Recognition of a DUF3841 domain-containing protein by a helical minibinder

The target was a DUF3841 domain-containing protein from Paenibacillus vulneris, and the binder was an 81-residue miniprotein. Every structure and binding effect described here was predicted by computation rather than measured.

Target sequence: MIIIRYWTIQTVEAWNEFSSLGYLIGSSVYAGFKNEYHWMMDQMKKRLVNYSGEYPIWVSLQEFNSLDVSGYVTGKQYVKLELEIDNQDVLVSNFSKWNECVLNNLCFFDSEQEEYIYQFAEDEGLDKEDFKKLTWERIFDPSRFGNSVLQGTTGKVDTDKVKNVEYFVAR

Starting design: ELEELFERLGELFSLISGMDPEAREVIEKALSEQLPGFLAIIIAILSSPDATKKKERKLIKAFRKFNIYVAFKINIYYHFF

Predicted structure:
């Protein structure tokens, strides 16, 4: 058991609800790429010991600078939560390659390589979908992380794991 | 492959259109800043004297890059809110 620090940004409204419940939990309402979220959840089921099938809570392995993070609604209040979680309960992946997964691309290959690989799969009688999913699994391989931005997924997180709460207003 | 990339971009825009209005506005503003540059690249490729096959490869590369940017903006919204 190794306790690692992770960070997540939540709306104040969500944090108030989580505080009342006593835990953070993902919601299907926020599963924008539904099929790929279910694939990620299947990977979490295979790879995490204590995962119960919840929609993911997404975390960063690096602390956010609240002034530098994009994608927020200007003028809206948020919280940055610092979480202490056993690293066995967090599935780490390559964020930039996750973006390839949600686009239905092969990971770690350009378009010409992808065309060649799909032709190889067809010639060998292999299911192209299975082959694609095998390339997706490489997003979890630590030897391929390099200096890529990393993300984590976990299930339910009790609020007693929240070690710092920083409120900010998005710019 | 180009047709698939175009269909995927349409699916991404459809997903954006279904977001909460405030979040949609933020994402659409970011995309509107990038869209003129993307279209300029597409026009330049189509207007070039290159052979059809070479134009197609350049278009595929441009569409993949733009689609990744759009997916990145969508994922930021859904992962960190």

The starting design engaged the target mainly through its third helix. Binder N67, I68 and A71 gathered around target L103, while the stretch from F72 to H79 met an aromatic surface that included target F33, W58, F95 and W98. Binder R57 and R64 paired with target E112 and E114. The first helix also covered target F33 and L103, and the second lay against the target loop from G71 to V73. Each candidate was made from and compared with the reference, the best design up to that point.

1. V26L changed a second-helix valine resting on target G71, Y72 and V73, and A71I enlarged an alanine facing target L103. The pair was computed to be unfavorable. L26 touched only target G71, while I71 reached L103 and N104. Binder R8 and L12 no longer packed against target L103, suggesting that the isoleucine crowded its neighbors.

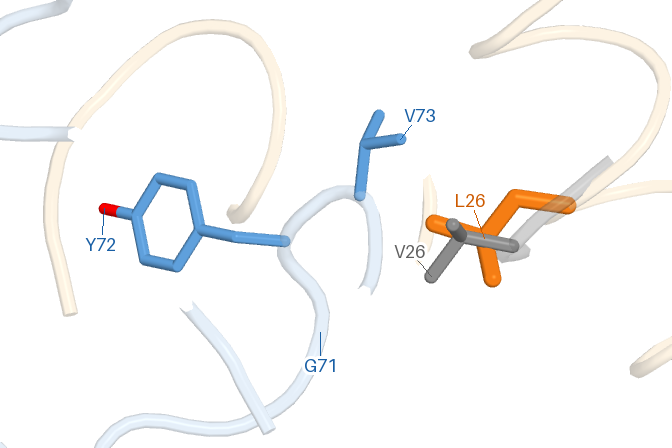
V26L beside target G71, Y72 and V73, with the old side chain gray, the new one orange and target residues blue. Throughout, dashed lines are the polar contacts of just the one model drawn; a bond that most other predictions lack is treated as absent in the text.

2. V26A shortened the same valine, and F81R replaced the terminal phenylalanine, which grazed target I9, Q10, Y72 and Y78. Predicted affinity was essentially unchanged. A26 kept little contact, but R81 met target Y30 and formed a backbone hydrogen bond with T11, possibly offsetting the loss.

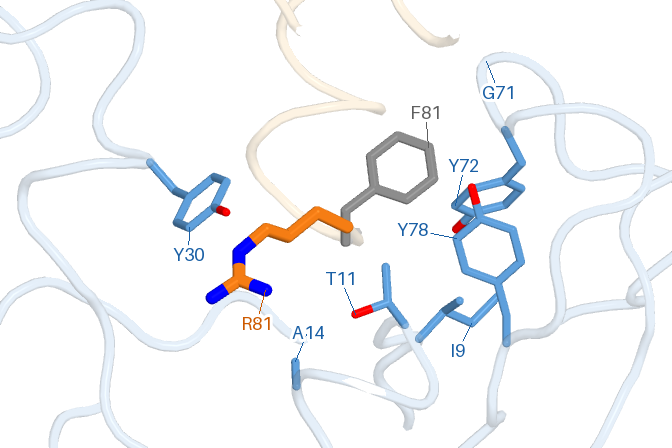
F81R near target T11, Y30 and Y72.

3. F81R was combined with L5Q, at a position without lasting contact, and N75E. N75 had touched target F33 and F95 and hydrogen-bonded to W98 and N99. Predicted affinity was much lower. Q5 bonded to target N105 and R81 met Y30, but E75 lost F95 and N99. A carboxylate among aromatic rings was the likely liability, being costly to strip of water.

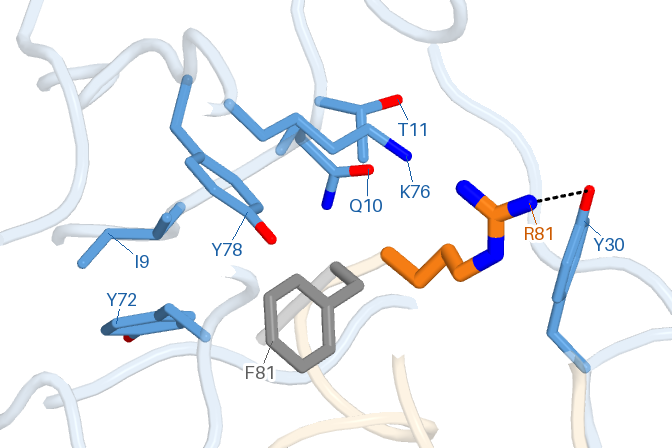
F81R near target Q10, Y30 and K76.

4. F72M and F80Q replaced third-helix rings that lay against target F95 and against V59 and F64, respectively. The changes were predicted to improve binding, and both entered the reference. M72 kept target F95 and added N99. Q80 lay on target Y72 and bonded to the backbones of T11 and G71. Flexible side chains may have seated the helix end better, although neither change was tested alone.

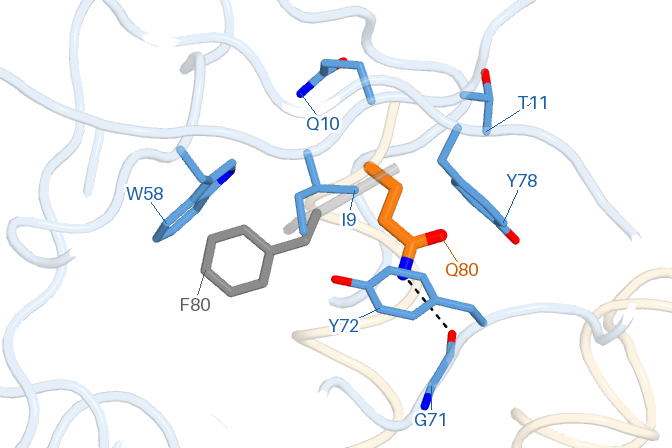
F80Q near target T11, G71 and Y72.

5. E22K, R64K and Q80N altered polar interface positions. E22 had paired with target K76, R64 with E100 and E114, and Q80 had bonded to T11 and G71. The combination was predicted to impair binding. K22 lost its salt bridge, K64 retained only target E114, and N80 lost the G71 bond. Reversing the charge beside target K76 plausibly contributed.

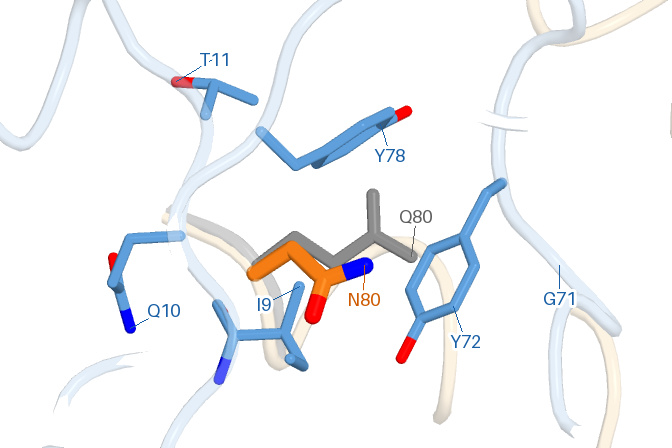
Q80N near target I9, T11 and G71.

6. E22N, R64Y and Q80H changed the same salt-bridging and hydrogen-bonding residues. Predicted affinity was lower. N22 and Y64 stayed against target V73 and N105, respectively, but their neutral side chains could form no salt bridges, and H80 only brushed I9 and Y72. The combined loss of polar contacts was a likely cause.

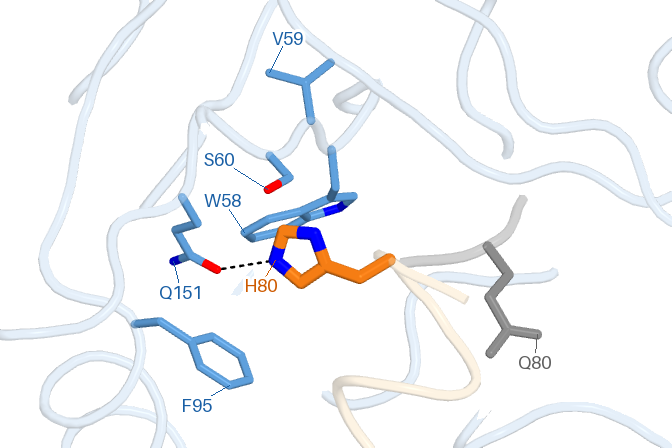
Q80H with target W58, V59 and F95, the old binder superimposed on the new pose.

7. R8L replaced a first-helix arginine that lay against target L103 and bonded to its backbone, and Y77D replaced a third-helix tyrosine with no persistent target contact. The pair was computed to be strongly unfavorable. The binder could not be placed reliably, so contacts offered no explanation. Aspartate, a poor helix former, may have disturbed the binder's own fold.

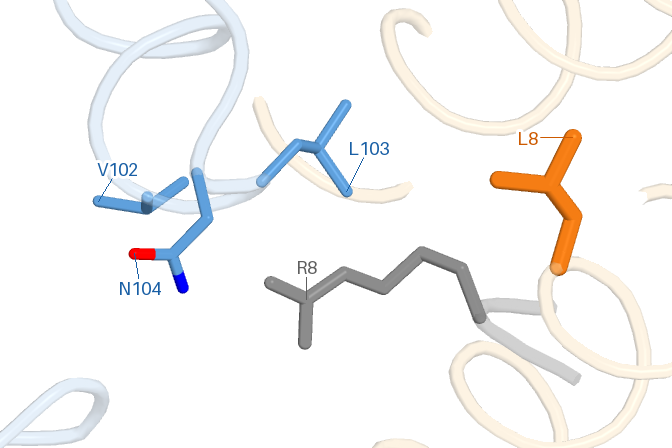
R8L near target V102, L103 and N104, the candidate superimposed on the reference pose.

8. L15F, R57G and K73Y changed residues that respectively touched target F33, paired with E112 and bonded to S70. The computed effect was roughly neutral. F15 met target G32 and Y73 met G71, while G57 had no regular partner. The R57 salt bridge appeared dispensable, or was offset by new bonds from binder K29 and R64 to target T74 and S111.

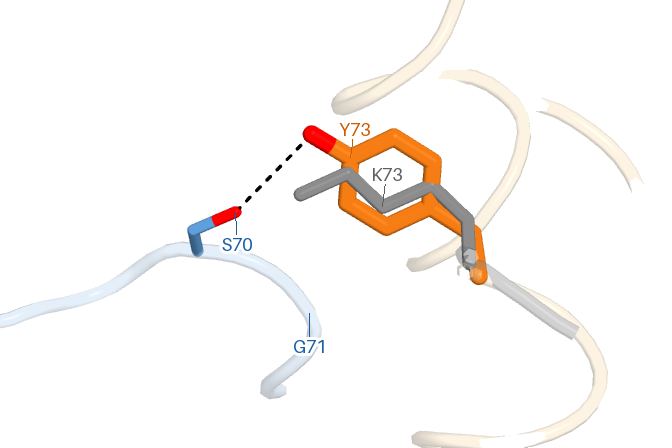
K73Y beside target S70 and G71.

9. T52D, away from the interface, accompanied R64K and H79N. R64 had bridged target E100 and E114, and H79 had rested on W58 with a backbone bond to Q10. Predicted affinity stayed about level. D52 remained out of contact and N79 preserved the histidine's contacts. K64 kept only target E114, suggesting that the arginine's wider network was not essential.

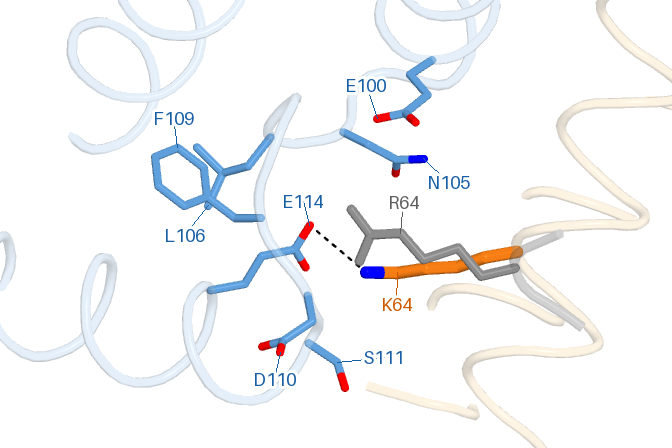
R64K near target E100, N105 and E114.

10. H79N, Q80F and F81R remodelled the binder's end, which had contacted target Q10, T11, Y30, W58, G71 and Y72. Predicted binding was little altered. N79 bonded to target Y37, F80 nestled among W58, V59, L67 and F95, and R81 made a backbone bond with Q10. Nonpolar packing may have compensated for the glutamine's lost bonds.

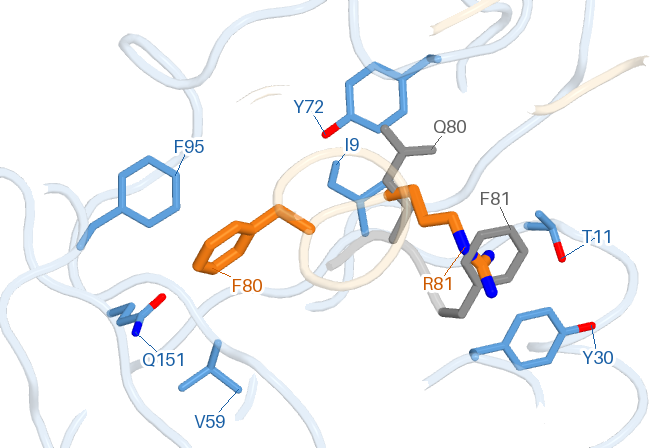
Q80F and F81R with target Y30, V59, Y72 and F95, the old binder superimposed on the new pose.

11. R8E reversed the charge beside target L103, and I60V trimmed a residue that skimmed S111. The pair was computed to be about neutral. V60 remained marginal, and E8 still leaned on target L103 without the backbone bond. Position 8 apparently needed neither that bond nor a positive charge.

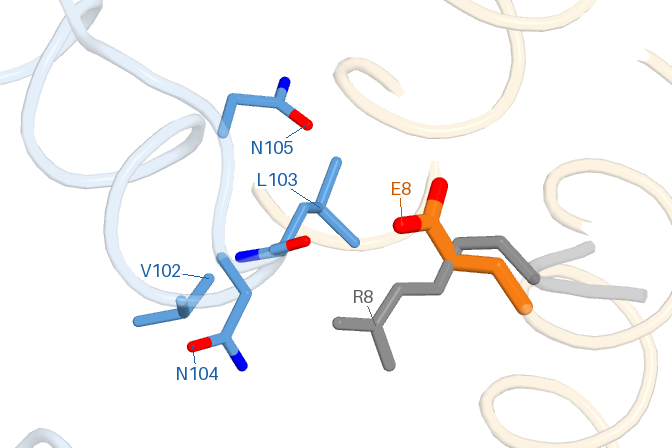
R8E beside target L103 and N104.

12. R8K changed the same neighbor of target L103, and N75E replaced the amide bonded to W98 and N99. The candidate was predicted to have lower affinity. K8 stayed on target L103, while E75 touched F33 and F95 but lost the hydrogen bonds. Since position 8 had tolerated charge reversal, N75E was the likelier cause.

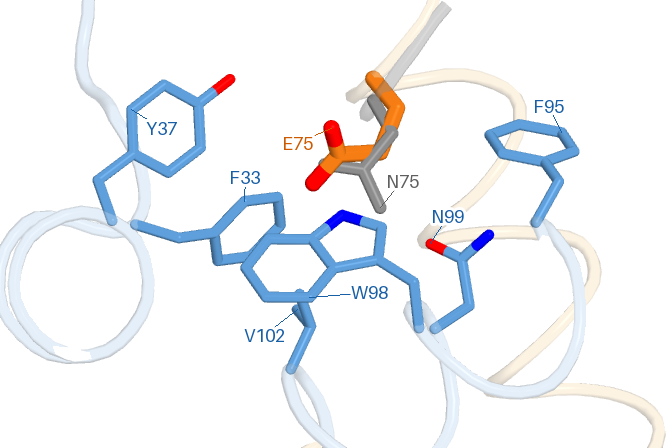
N75E among target F33, F95, W98 and N99.

13. H79N and F81R replaced residues contacting target Q10 and W58, and T11 and Y30, respectively. Predicted affinity scarcely moved. N79 held target W58 and R81 held Y30, though close to the like charge of K76. The retained packing may have sufficed.

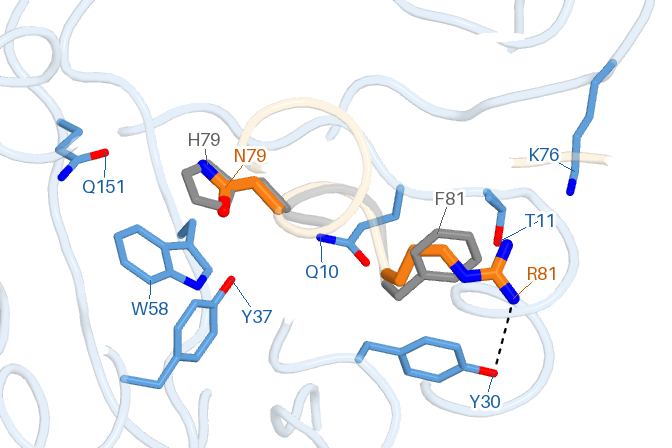
H79N and F81R near target Y30, W58 and K76.

14. V26L and Q80N changed residues that both contacted target G71 and Y72. No appreciable effect on binding was predicted. L26 kept the valine's partners, whereas N80 touched target Y72 without the glutamine's hydrogen bonds. This tolerance pointed toward A71I in candidate 1 and E22K in candidate 5 as the more damaging changes.

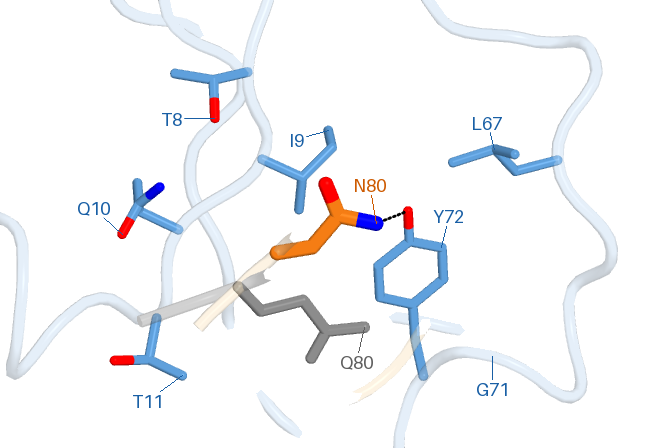
Q80N near target T11, G71 and Y72.

15. L15F, A71G and H79F altered residues lying on target F33, L103 and W58, respectively. Together they were predicted to impair binding severely. The binder shifted, with F15 on target G32, F79 on F33 and Y37, and the new glycine just reaching N99. Binder positions 8, 12 and 71 all lost their packing against target L103. Glycine may have loosened the helix, or F79 may have displaced it.

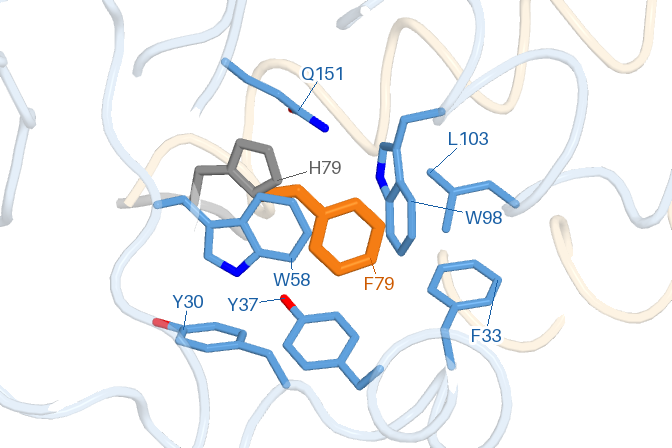
H79F among target F33, Y37 and W58.

16. E1R replaced a glutamate close to target E115, R8K the arginine on L103, and H79M the histidine on W58. The set was computed to be favorable and was carried into the reference. R1 brushed target S111, K8 kept L103, and M79 added F95 while retaining W58 and the backbone bond to Q10. Better nonpolar packing and relief of charge repulsion were both plausible causes.

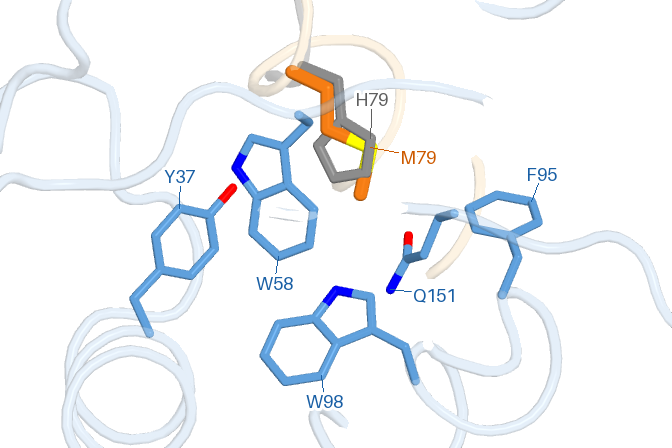
H79M among target W58, F95 and W98.

17. R64K changed the arginine paired with target E100 and E114, and N75Q lengthened the amide contacting F33 and N99. Predicted affinity was lower. K64 lost target E100 and the F109 backbone, while Q75 gained W98 and V102. Binder I76 and M79, however, both lost target F95, suggesting that the longer amide disturbed neighboring packing.

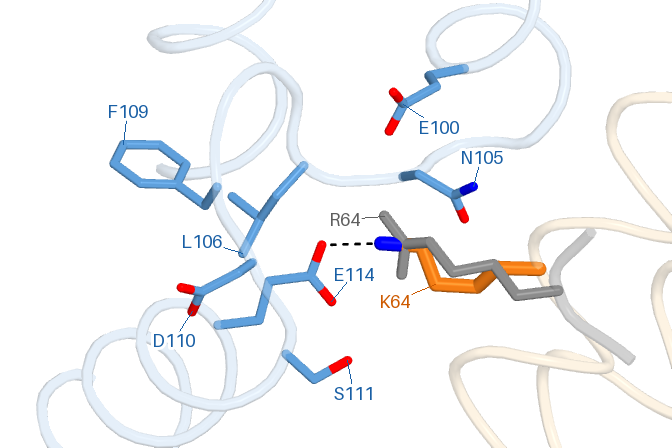
R64K near target E100, F109 and E114.

The best design overall was candidate 16, carrying E1R, R8K, F72M, H79M and F80Q. Its predicted affinity was higher than that of the starting design, and its interface was modelled with confidence.

Final design: RLEELFEKLGELFSLISGMDPEAREVIEKALSEQLPGFLAIIIAILSSPDATKKKERKLIKAFRKFNIYVAMKINIYYMQF

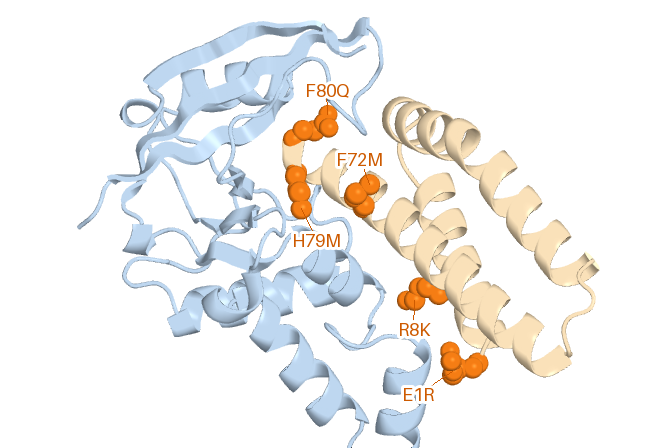
The final complex, with the target pale blue, the binder pale orange and side chains that differ from the start as orange spheres.

The predictions favored a binder that enclosed target L103 with L12, N67, I68 and a small A71, and covered target F33 with L12, L15 and I74. Against target W58 and F95, both improvements included a flexible methionine, at binder position 72 or 79, though neither was isolated. Within this nonpolar surface, the short, neutral N75 was preferred for bonding to target N99. At the edges, the predictions favored an acidic residue at binder position 22 facing target K76 and a basic one at 64 facing target E114. Binder positions 8, 26, 80 and 81 accepted several side chains. The changes to avoid, each inferred from combinations, were glutamate or glutamine at 75, isoleucine or glycine at 71, aspartate at 77, phenylalanine at 79, and loss of the charge pairs at 22 and 64.